Interviewer: The target is the regulatory protein RecX from a Prevotellaceae bacterium: MKSNDFESLYRRAGAYCARRETCRGDLEKKFRAADIDPDLIDRVLQRLEDEKFIDEQRYARAFVHDKAAFARWGRIKIRNALRLKGISRENIAIALEEEIDEKTYRQTLRDLLAAKLRTLKFDPSDRRATYLAAQKLARFAASRGFEAEAVFSEIDHLSAL

The starting nanobody, numbered sequentially, is: QVQLQESGGGLVQPGGSLRLSCSASGSSGIFSGMGWYRQALGKQRELVANIRYNGFTYYIDSVKGRFTISRDNAKNMVYLQMNSLKPEDTAVYFCNALQRPADDDDDEYDYWGQGTQVTVSS

Modelled complex:
Amino acid sequence: MKSNDFESLYRRAGAYCARRETCRGDLEKKFRAADIDPDLIDRVLQRLEDEKFIDEQRYARAFVHDKAAFARWGRIKIRNALRLKGISRENIAIALEEEIDEKTYRQTLRDLLAAKLRTLKFDPSDRRATYLAAQKLARFAASRGFEAEAVFSEIDHLSAL
Amino acid sequence: QVQLQESGGGLVQPGGSLRLSCSASGSSGIFSGMGWYRQALGKQRELVANIRYNGFTYYIDSVKGRFTISRDNAKNMVYLQMNSLKPEDTAVYFCNALQRPADDDDDEYDYWGQGTQVTVSS
């Protein structure tokens, strides 16, 4: 145990939060890995929440913005990651609705599919090969967390071109 | 490659003001936090102020009410307005930017400027 003193842990945690948006779940995991007493952890986390160093909704919105815009994740992957961090279903839904612009989201998916298509080697005049390529595109986009309806719709538009 | 460049340091009398600026270049992602650290002679580098991408600010107690941090996300600029300067504020001030990689594996990278000297001399 590096420290059991409330003031020492609170000071260290506050310095960590000063530099980045984080959530209760990630901080708790960090403190448990440092073998800190769970009751002390809970007291410090509660104080940090009371003082708005951490805020679940603020974290969820920042996470969605970052992952959608820069990691180019689809909603399903973002939702699953936030659930693993212990973010409530309600706060996840709000963050996804507020931070994802549908037009931008669809453009990201289109760009990813186009880039992936350029890496595939197949005979475009062969209908079976083209079908298999479309299935590879769909699996790729699904692995990044995009919804099946959006994926098939965008693949159809790609084929029409 | 990410590069940070500070400006605005110098020599000032107690009670005076300085404005530090820092530009970040060479990145295609956001900086989750940008801020200022300082290192006085013979001391460890310490955080002075930080501002997150969403505008949330943090200051150490000794500068609260005297220093103001701000950022321009479109230009990747961060600023530190330092008012009512004291001899104790004398230090090299370093710009810092914190960035997460495009994929979330909880990695974070710090980038540092070369530092700018602030001297408050009576």
């Amino acid at each position: 145990m590096k420290s059991n003193d409330f003031e020492s842990l609170y000071r260290r945690a506050g310095a960590y939060c000063a530099r980045r948006e984080t959530c209760r779940g990630d901080l708790e995991k960090k403190f448990r890995a440092a073998d800190i007493d769970p009751d002390l952890i809970d007291r410090v986390l509660q104080r940090l929440e009371d003082e708005k160093f951490i805020d679940e909704q603020r974290y969820a919105r920042a996470f969605v913005h970052d992952k959608a815009a820069f990691a180019r994740w689809g909603r399903i992957k973002i939702r699953n990651a936030l659930r693993l961090k212990g973010i409530s279903r309600e706060n996840i839904a709000i963050a996804l609705e507020e931070e994802i612009d549908e037009k931008t989201y669809r453009q990201t998916l289109r760009d990813l599919l186009a880039a992936k298509l350029r890496t595939l080697k197949f005979d475009p005049s062969d209908r079976r090969a083209t079908y298999l390529a479309a299935q590879k595109l769909a699996r790729f986009a699904a692995s990044r967390g995009f919804e099946a309806e959006a994926v098939f719709s965008e693949i159809d538009h790609l084929s029409a071109l | 490659q990410v590069q940070l460049q500070e400006s605005g340091g110098g020599l000032v009398q107690p009670g005076g003001s300085l404005r530090l600026s820092c530009s970040a270049s060479g990145s295609s992602g956001i900086f989750s936090g940008m801020g200022w650290y300082r290192q006085a002679l013979g001391k460890q580098r310490e955080l002075v102020a930080n501002i997150r991408y969403n505008g949330f600010t943090y200051y150490i107690d000794s500068v609260k009410g005297r220093f103001t941090i701000s950022r321009d996300n479109a230009k990747n600029m961060v600023y530190l307005q330092m008012n009512s300067l004291k001899p104790e504020d004398t230090a090299v001030y370093f710009c810092n930017a914190l960035q997460r990689p495009a994929d979330d594996d909880d990695d974070e990278y710090d980038y540092w400027g070369q530092g700018t000297q602030v001297t408050v001399s009576s």

All structures and outcomes here are computed predictions about the interface, not measurements.

What comes of changing the binder's serine 32 to histidine and phenylalanine 56 to tryptophan?

Designer: Ser32, in CDR1, has no steady partner, while Phe56, in CDR2, rests against target Arg58. The mutant ranks higher and becomes the incumbent, the design that further mutations build on. His32 hydrogen-bonds to target Asp66, and the larger Trp56 reaches target Phe53 as well as Arg58. Either could explain the gain.

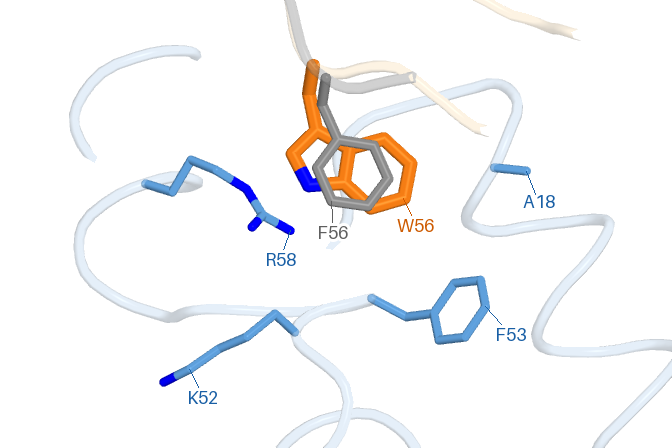
Phenylalanine 56 to tryptophan, with the old side chain gray, the new one orange, and target Ala18, Lys52, Phe53 and Arg58 blue. These views use one predicted model apiece and draw its polar contacts as dashes; the discussion ignores those that don't recur across predictions.

Interviewer: And arginine 52 to threonine with alanine 102 to arginine?

Designer: Arg52, in CDR2, hydrogen-bonds to the target backbone and pairs with target Glu21, but lies near the like-charged Arg58. Ala102, in CDR3, contacts target Lys67, Phe70 and Ala71. This pair outperforms the incumbent in silico and replaces it. Thr52 touches target Arg20 and hydrogen-bonds to Glu21, while Arg102 finds no lasting contact. Relief of charge repulsion may help, though neither mutation is isolated.

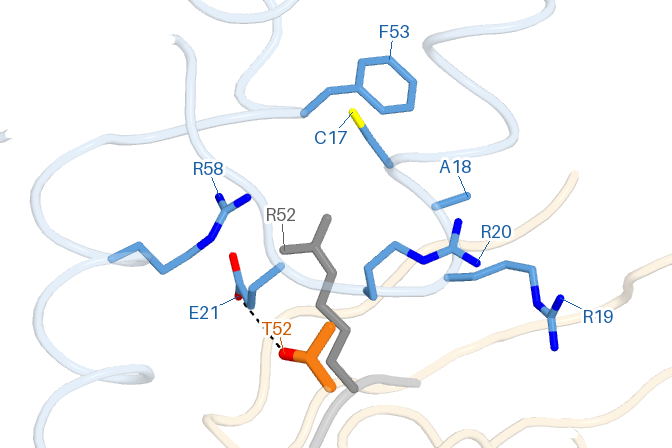
Arginine 52 to threonine, near target Arg20, Glu21 and Arg58.

Interviewer: What about asparagine 96 to valine?

Designer: Asn96, in CDR3, hydrogen-bonds to target Arg19. The mutant ranks far lower, and the nanobody cannot be placed reliably. Valine's side chain cannot make that bond, which is a plausible cause.

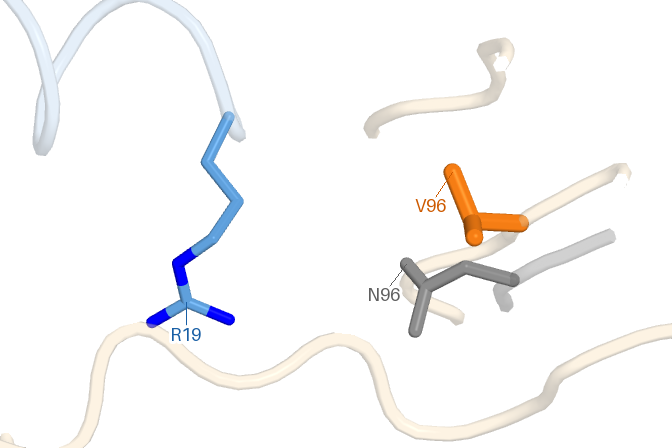
Asparagine 96 to valine, beside target Arg19.

Interviewer: How does asparagine 54 to aspartate fare alongside leucine 98 to phenylalanine?

Designer: Asn54, in CDR2, hydrogen-bonds to target Glu21 and touches Ala62. Leu98, in CDR3, lies against target Arg19 and Arg20. The pair is predicted to be severely damaging. The binder shifts, with Asp54 forming a salt bridge to target Arg61 and Phe98 keeping only target Arg20. Repulsion from Glu21 or the ring's bulk could be responsible.

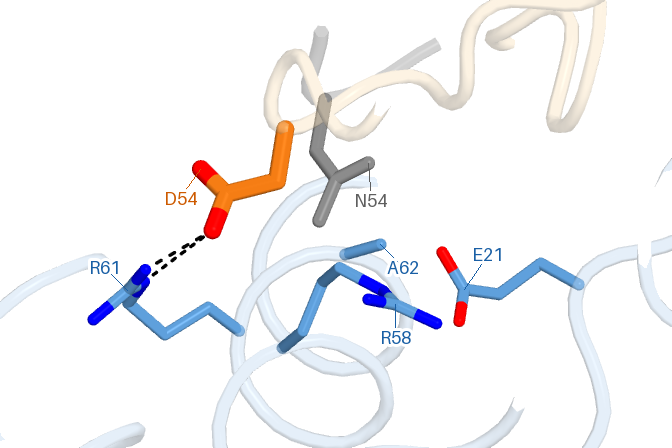
Asparagine 54 to aspartate, among target Glu21, Arg58, Arg61 and Ala62.

Interviewer: And leucine 98 to alanine?

Designer: This shortens the side chain spanning target Arg19 and Arg20. The mutant underperforms badly in silico, with no dependable binding arrangement. Arginines have hydrocarbon stems that leucine can cover, and alanine is probably too short to do so.

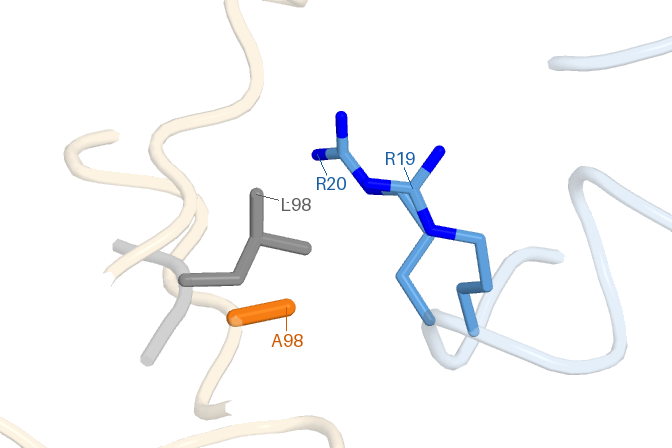
Leucine 98 to alanine, beside target Arg19 and Arg20.

Interviewer: What does asparagine 54 to isoleucine do?

Designer: Asn54 sits against target Ala62 and hydrogen-bonds to Glu21. The mutation is predicted to be advantageous and joins the incumbent. Ile54 nestles among target Glu21, Arg58, Arg61 and Ala62. Broader contact with their nonpolar parts seems to outweigh the lost hydrogen bond.

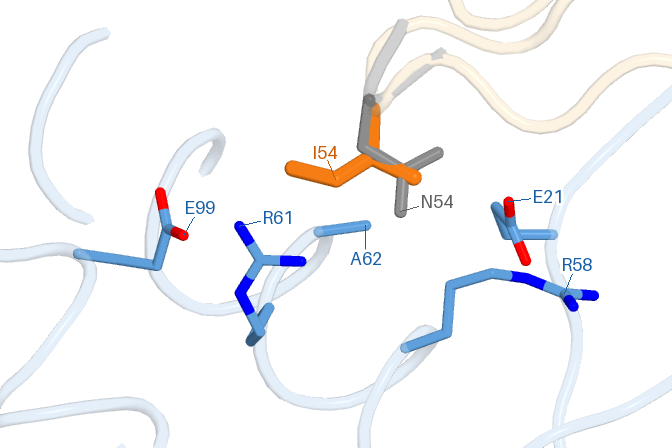
Asparagine 54 to isoleucine, among target Glu21, Arg58, Arg61 and Ala62.

Interviewer: How about tryptophan 56 to arginine with leucine 98 to tryptophan?

Designer: Trp56 covers target Ala18, Phe53 and Arg58, and Leu98 meets target Arg19 and Arg20. The mutant ranks far below the incumbent, and its placement is too uncertain to read contacts from. Arg56 may be repelled by target Arg58, and Trp98 may be too large.

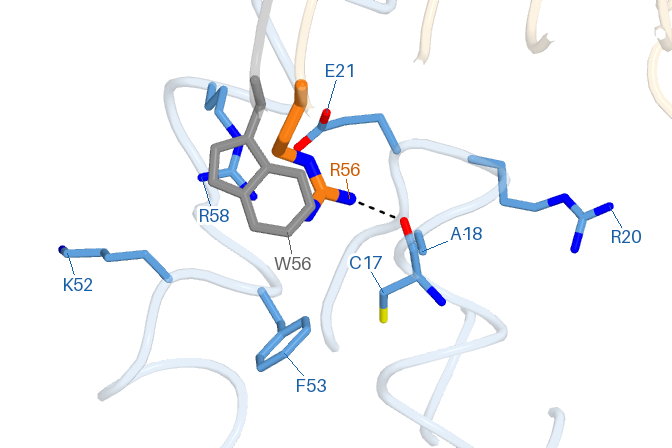
Tryptophan 56 to arginine, near target Ala18, Phe53 and Arg58.

Interviewer: And leucine 98 to arginine?

Designer: Again, the leucine's partners are target Arg19 and Arg20. This mutation is predicted to be highly damaging. Arg98 hydrogen-bonds to the backbone of target Arg19 but loses Arg20. Placing a positive charge beside Arg19 likely costs more than the bond returns.

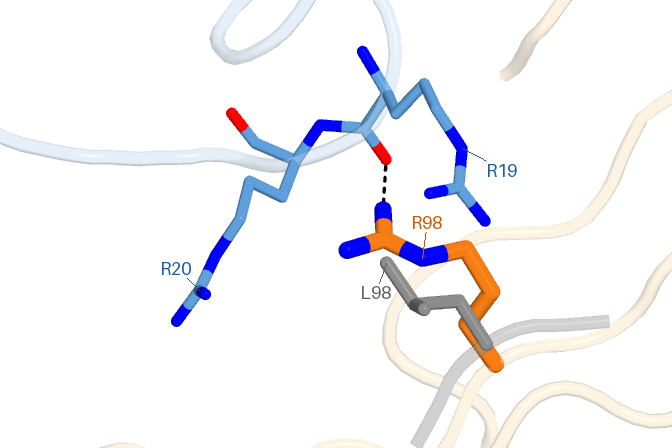
Leucine 98 to arginine, beside target Arg19 and Arg20.

Interviewer: What happens with threonine 52 to leucine and arginine 100 to tyrosine?

Designer: Both old residues touch target Arg20. Thr52 also hydrogen-bonds to target Glu21, and Arg100, in CDR3, to target Tyr16. The mutant ranks much lower. Leu52 stays against target Arg20 and Glu21 without the bond, and Tyr100 only grazes the target. Either lost hydrogen bond could matter.

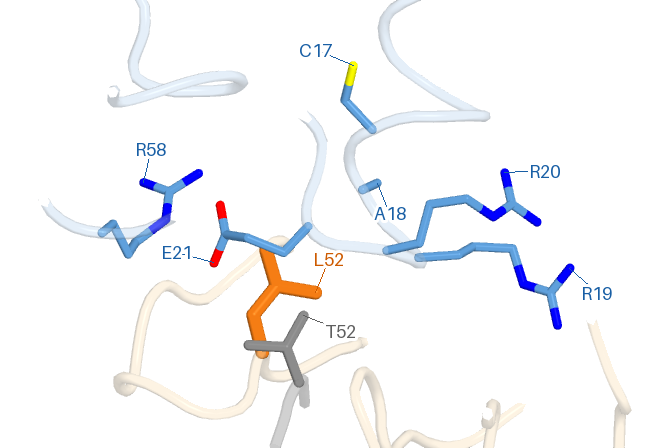
Threonine 52 to leucine, near target Arg19, Arg20 and Glu21.

Interviewer: And threonine 52 to leucine with isoleucine 54 to asparagine?

Designer: Thr52 bonds to target Glu21, which Ile54 also touches, along with target Arg58, Arg61 and Ala62. In silico, the pair underperforms by a wide margin. Asn54 now bonds to Glu21 but lacks isoleucine's broad contact. Leu52 reaches target Arg19, and binder Asn50 loses its bond to that residue's backbone, as in the previous mutant. Leucine may crowd the site, though it is never tried alone.

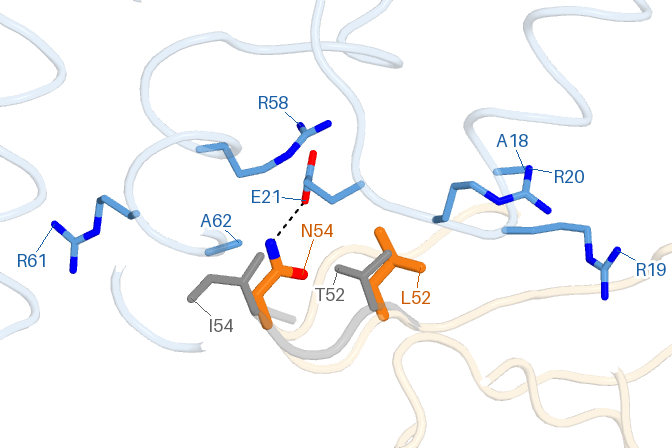
Isoleucine 54 to asparagine and threonine 52 to leucine, near target Arg19, Glu21 and Arg58.

Interviewer: What about asparagine 96 to glutamate?

Designer: This replaces the amide that bonds to target Arg19. The mutant ranks lower, although Glu96 forms a salt bridge with that arginine. The contacts do not explain the drop.

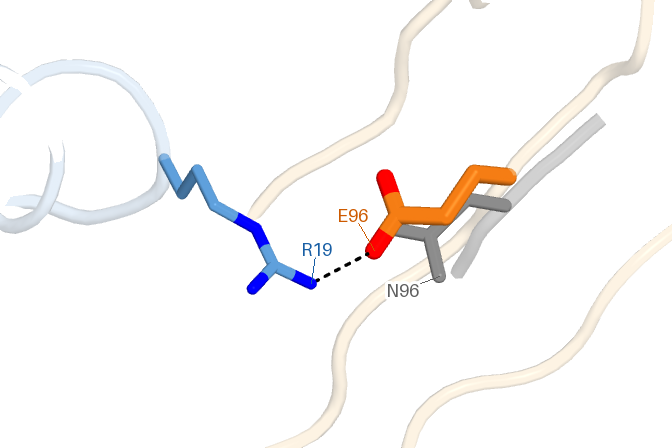
Asparagine 96 to glutamate, beside target Arg19.

Interviewer: How do serine 28 to threonine and tryptophan 56 to tyrosine fare?

Designer: Ser28, in CDR1, just brushes target Phe70, while Trp56 spans target Ala18, Phe53 and Arg58. Together the mutations are predicted to be very damaging. Thr28 has no stable contact. Tyr56 keeps target Arg58 and bonds to the backbone of Lys52, but gives up Ala18 and Phe53. That lost coverage is the likelier cause, though the two effects cannot be separated.

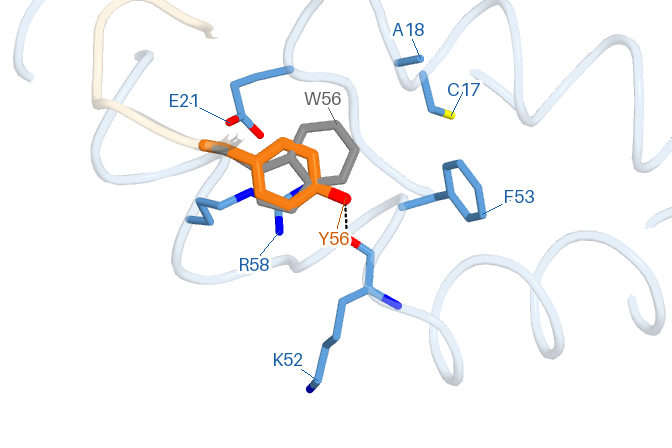
Tryptophan 56 to tyrosine, near target Ala18, Lys52, Phe53 and Arg58.

Interviewer: And tyrosine 58 to methionine?

Designer: The binder's Tyr58, in CDR2, leans on target Ala18 and Phe53. The mutant ranks far lower. Met58 retains only Ala18, and binder Asn50 loses its bond to the backbone of target Arg19. A flexible chain probably covers this patch less well than a flat ring.

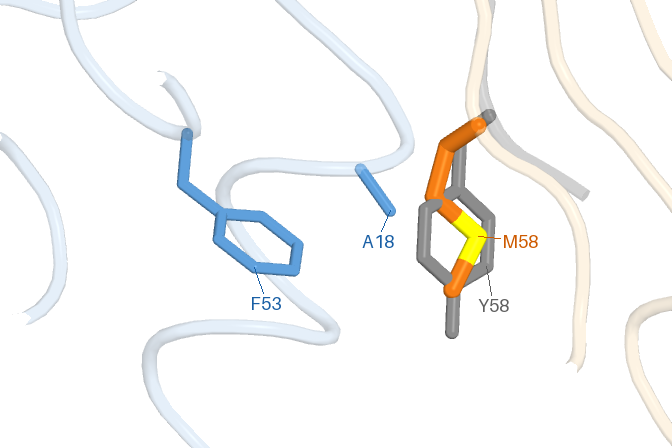
Tyrosine 58 to methionine, beside target Ala18 and Phe53.

Interviewer: What of tryptophan 56 to phenylalanine with tyrosine 58 to isoleucine?

Designer: Both old rings touch target Ala18 and Phe53, and Trp56 also meets target Arg58. The mutant underperforms heavily in silico. Phe56 contacts target Lys52, Phe53 and Arg58, and Ile58 keeps the tyrosine's partners, while binder Arg100 and Asp103 lose hydrogen bonds elsewhere. The smaller side chains may fill the patch less completely.

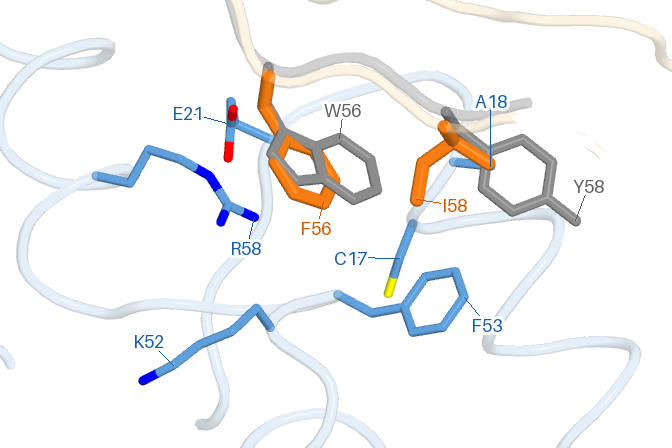
Tryptophan 56 to phenylalanine and tyrosine 58 to isoleucine, near target Ala18, Phe53 and Arg58.

Interviewer: And isoleucine 30 to arginine?

Designer: Ile30, in CDR1, lies against target Asp66 and Phe70. The mutation is predicted to be damaging. Arg30 keeps both and forms a salt bridge with Asp66, but it approaches the positive target Lys67, and binder His32 loses its bond to Asp66. Those costs may exceed the gain.

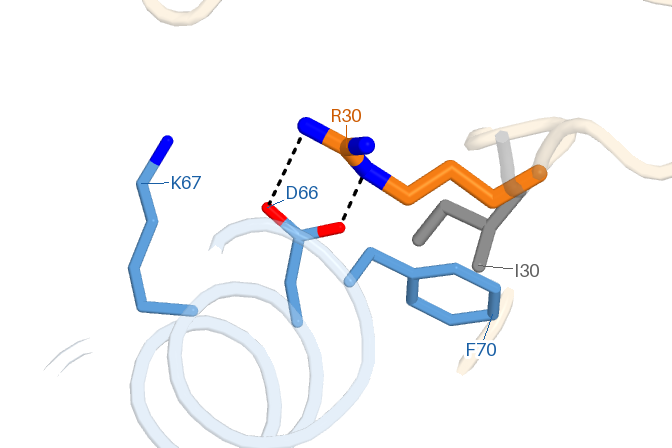
Isoleucine 30 to arginine, near target Asp66, Lys67 and Phe70.

Interviewer: How about arginine 100 to lysine with proline 101 to glycine?

Designer: Arg100 bonds to target Tyr16 and touches Arg20, while its CDR3 neighbour Pro101 skims target Lys67. The pair is predicted to be tolerated, ranking about level, so the incumbent stays. Lys100 still touches target Arg20 and bonds instead to the backbone of Glu21, and Gly101 remains peripheral. One bond may compensate for the other.

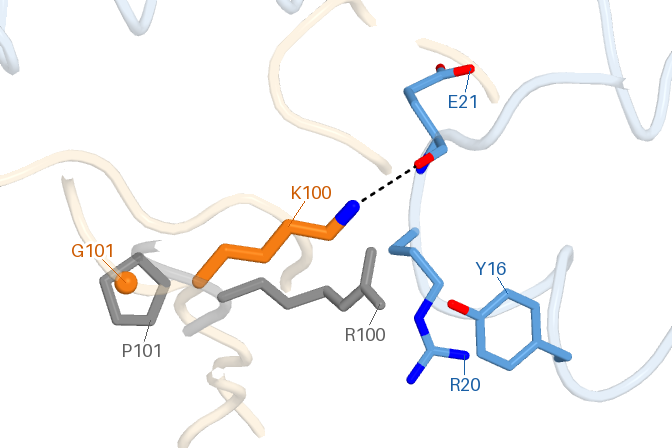
Arginine 100 to lysine and proline 101 to glycine, near target Tyr16, Arg20 and Glu21.

Interviewer: Which design comes out best overall?

Designer: The one carrying serine 32 to histidine, arginine 52 to threonine, asparagine 54 to isoleucine, phenylalanine 56 to tryptophan and alanine 102 to arginine. It ranks far higher than the start, with a confidently predicted interface: QVQLQESGGGLVQPGGSLRLSCSASGSSGIFHGMGWYRQALGKQRELVANITYIGWTYYIDSVKGRFTISRDNAKNMVYLQMNSLKPEDTAVYFCNALQRPRDDDDDEYDYWGQGTQVTVSS

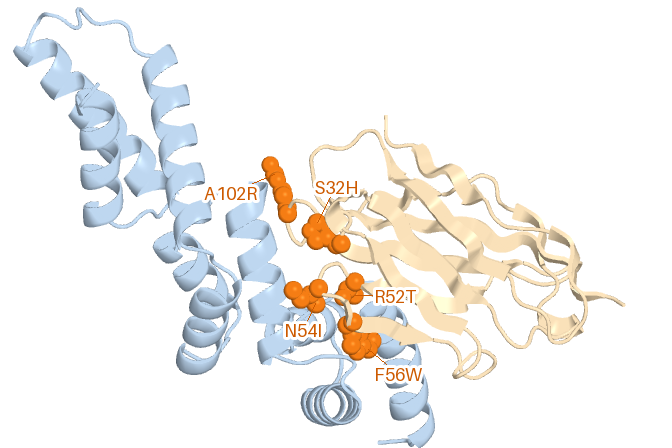
The final complex, with the target pale blue, the binder pale orange and side chains that differ from the start as orange spheres.

Interviewer: So what does this target want from a binder?

Designer: Around target Arg19 and Arg20, the predictions favor binder Leu98 for nonpolar cover and Asn96 for a hydrogen bond, with salt bridges from binder Glu108 and Asp110. In CDR2, they favor small, polar Thr52 beside target Glu21, hydrophobic Ile54, and the large rings of Trp56 and Tyr58 over target Ala18 and Phe53. In CDR1, Ile30 and His32 meet target Asp66.

The predictions argue against shrinking, enlarging or charging binder position 98, and against smaller side chains at 56 and 58, although some of that evidence comes from paired mutations. They also caution against adding charge just to gain a salt bridge, since binder Glu96 and Arg30 each make one and still rank lower.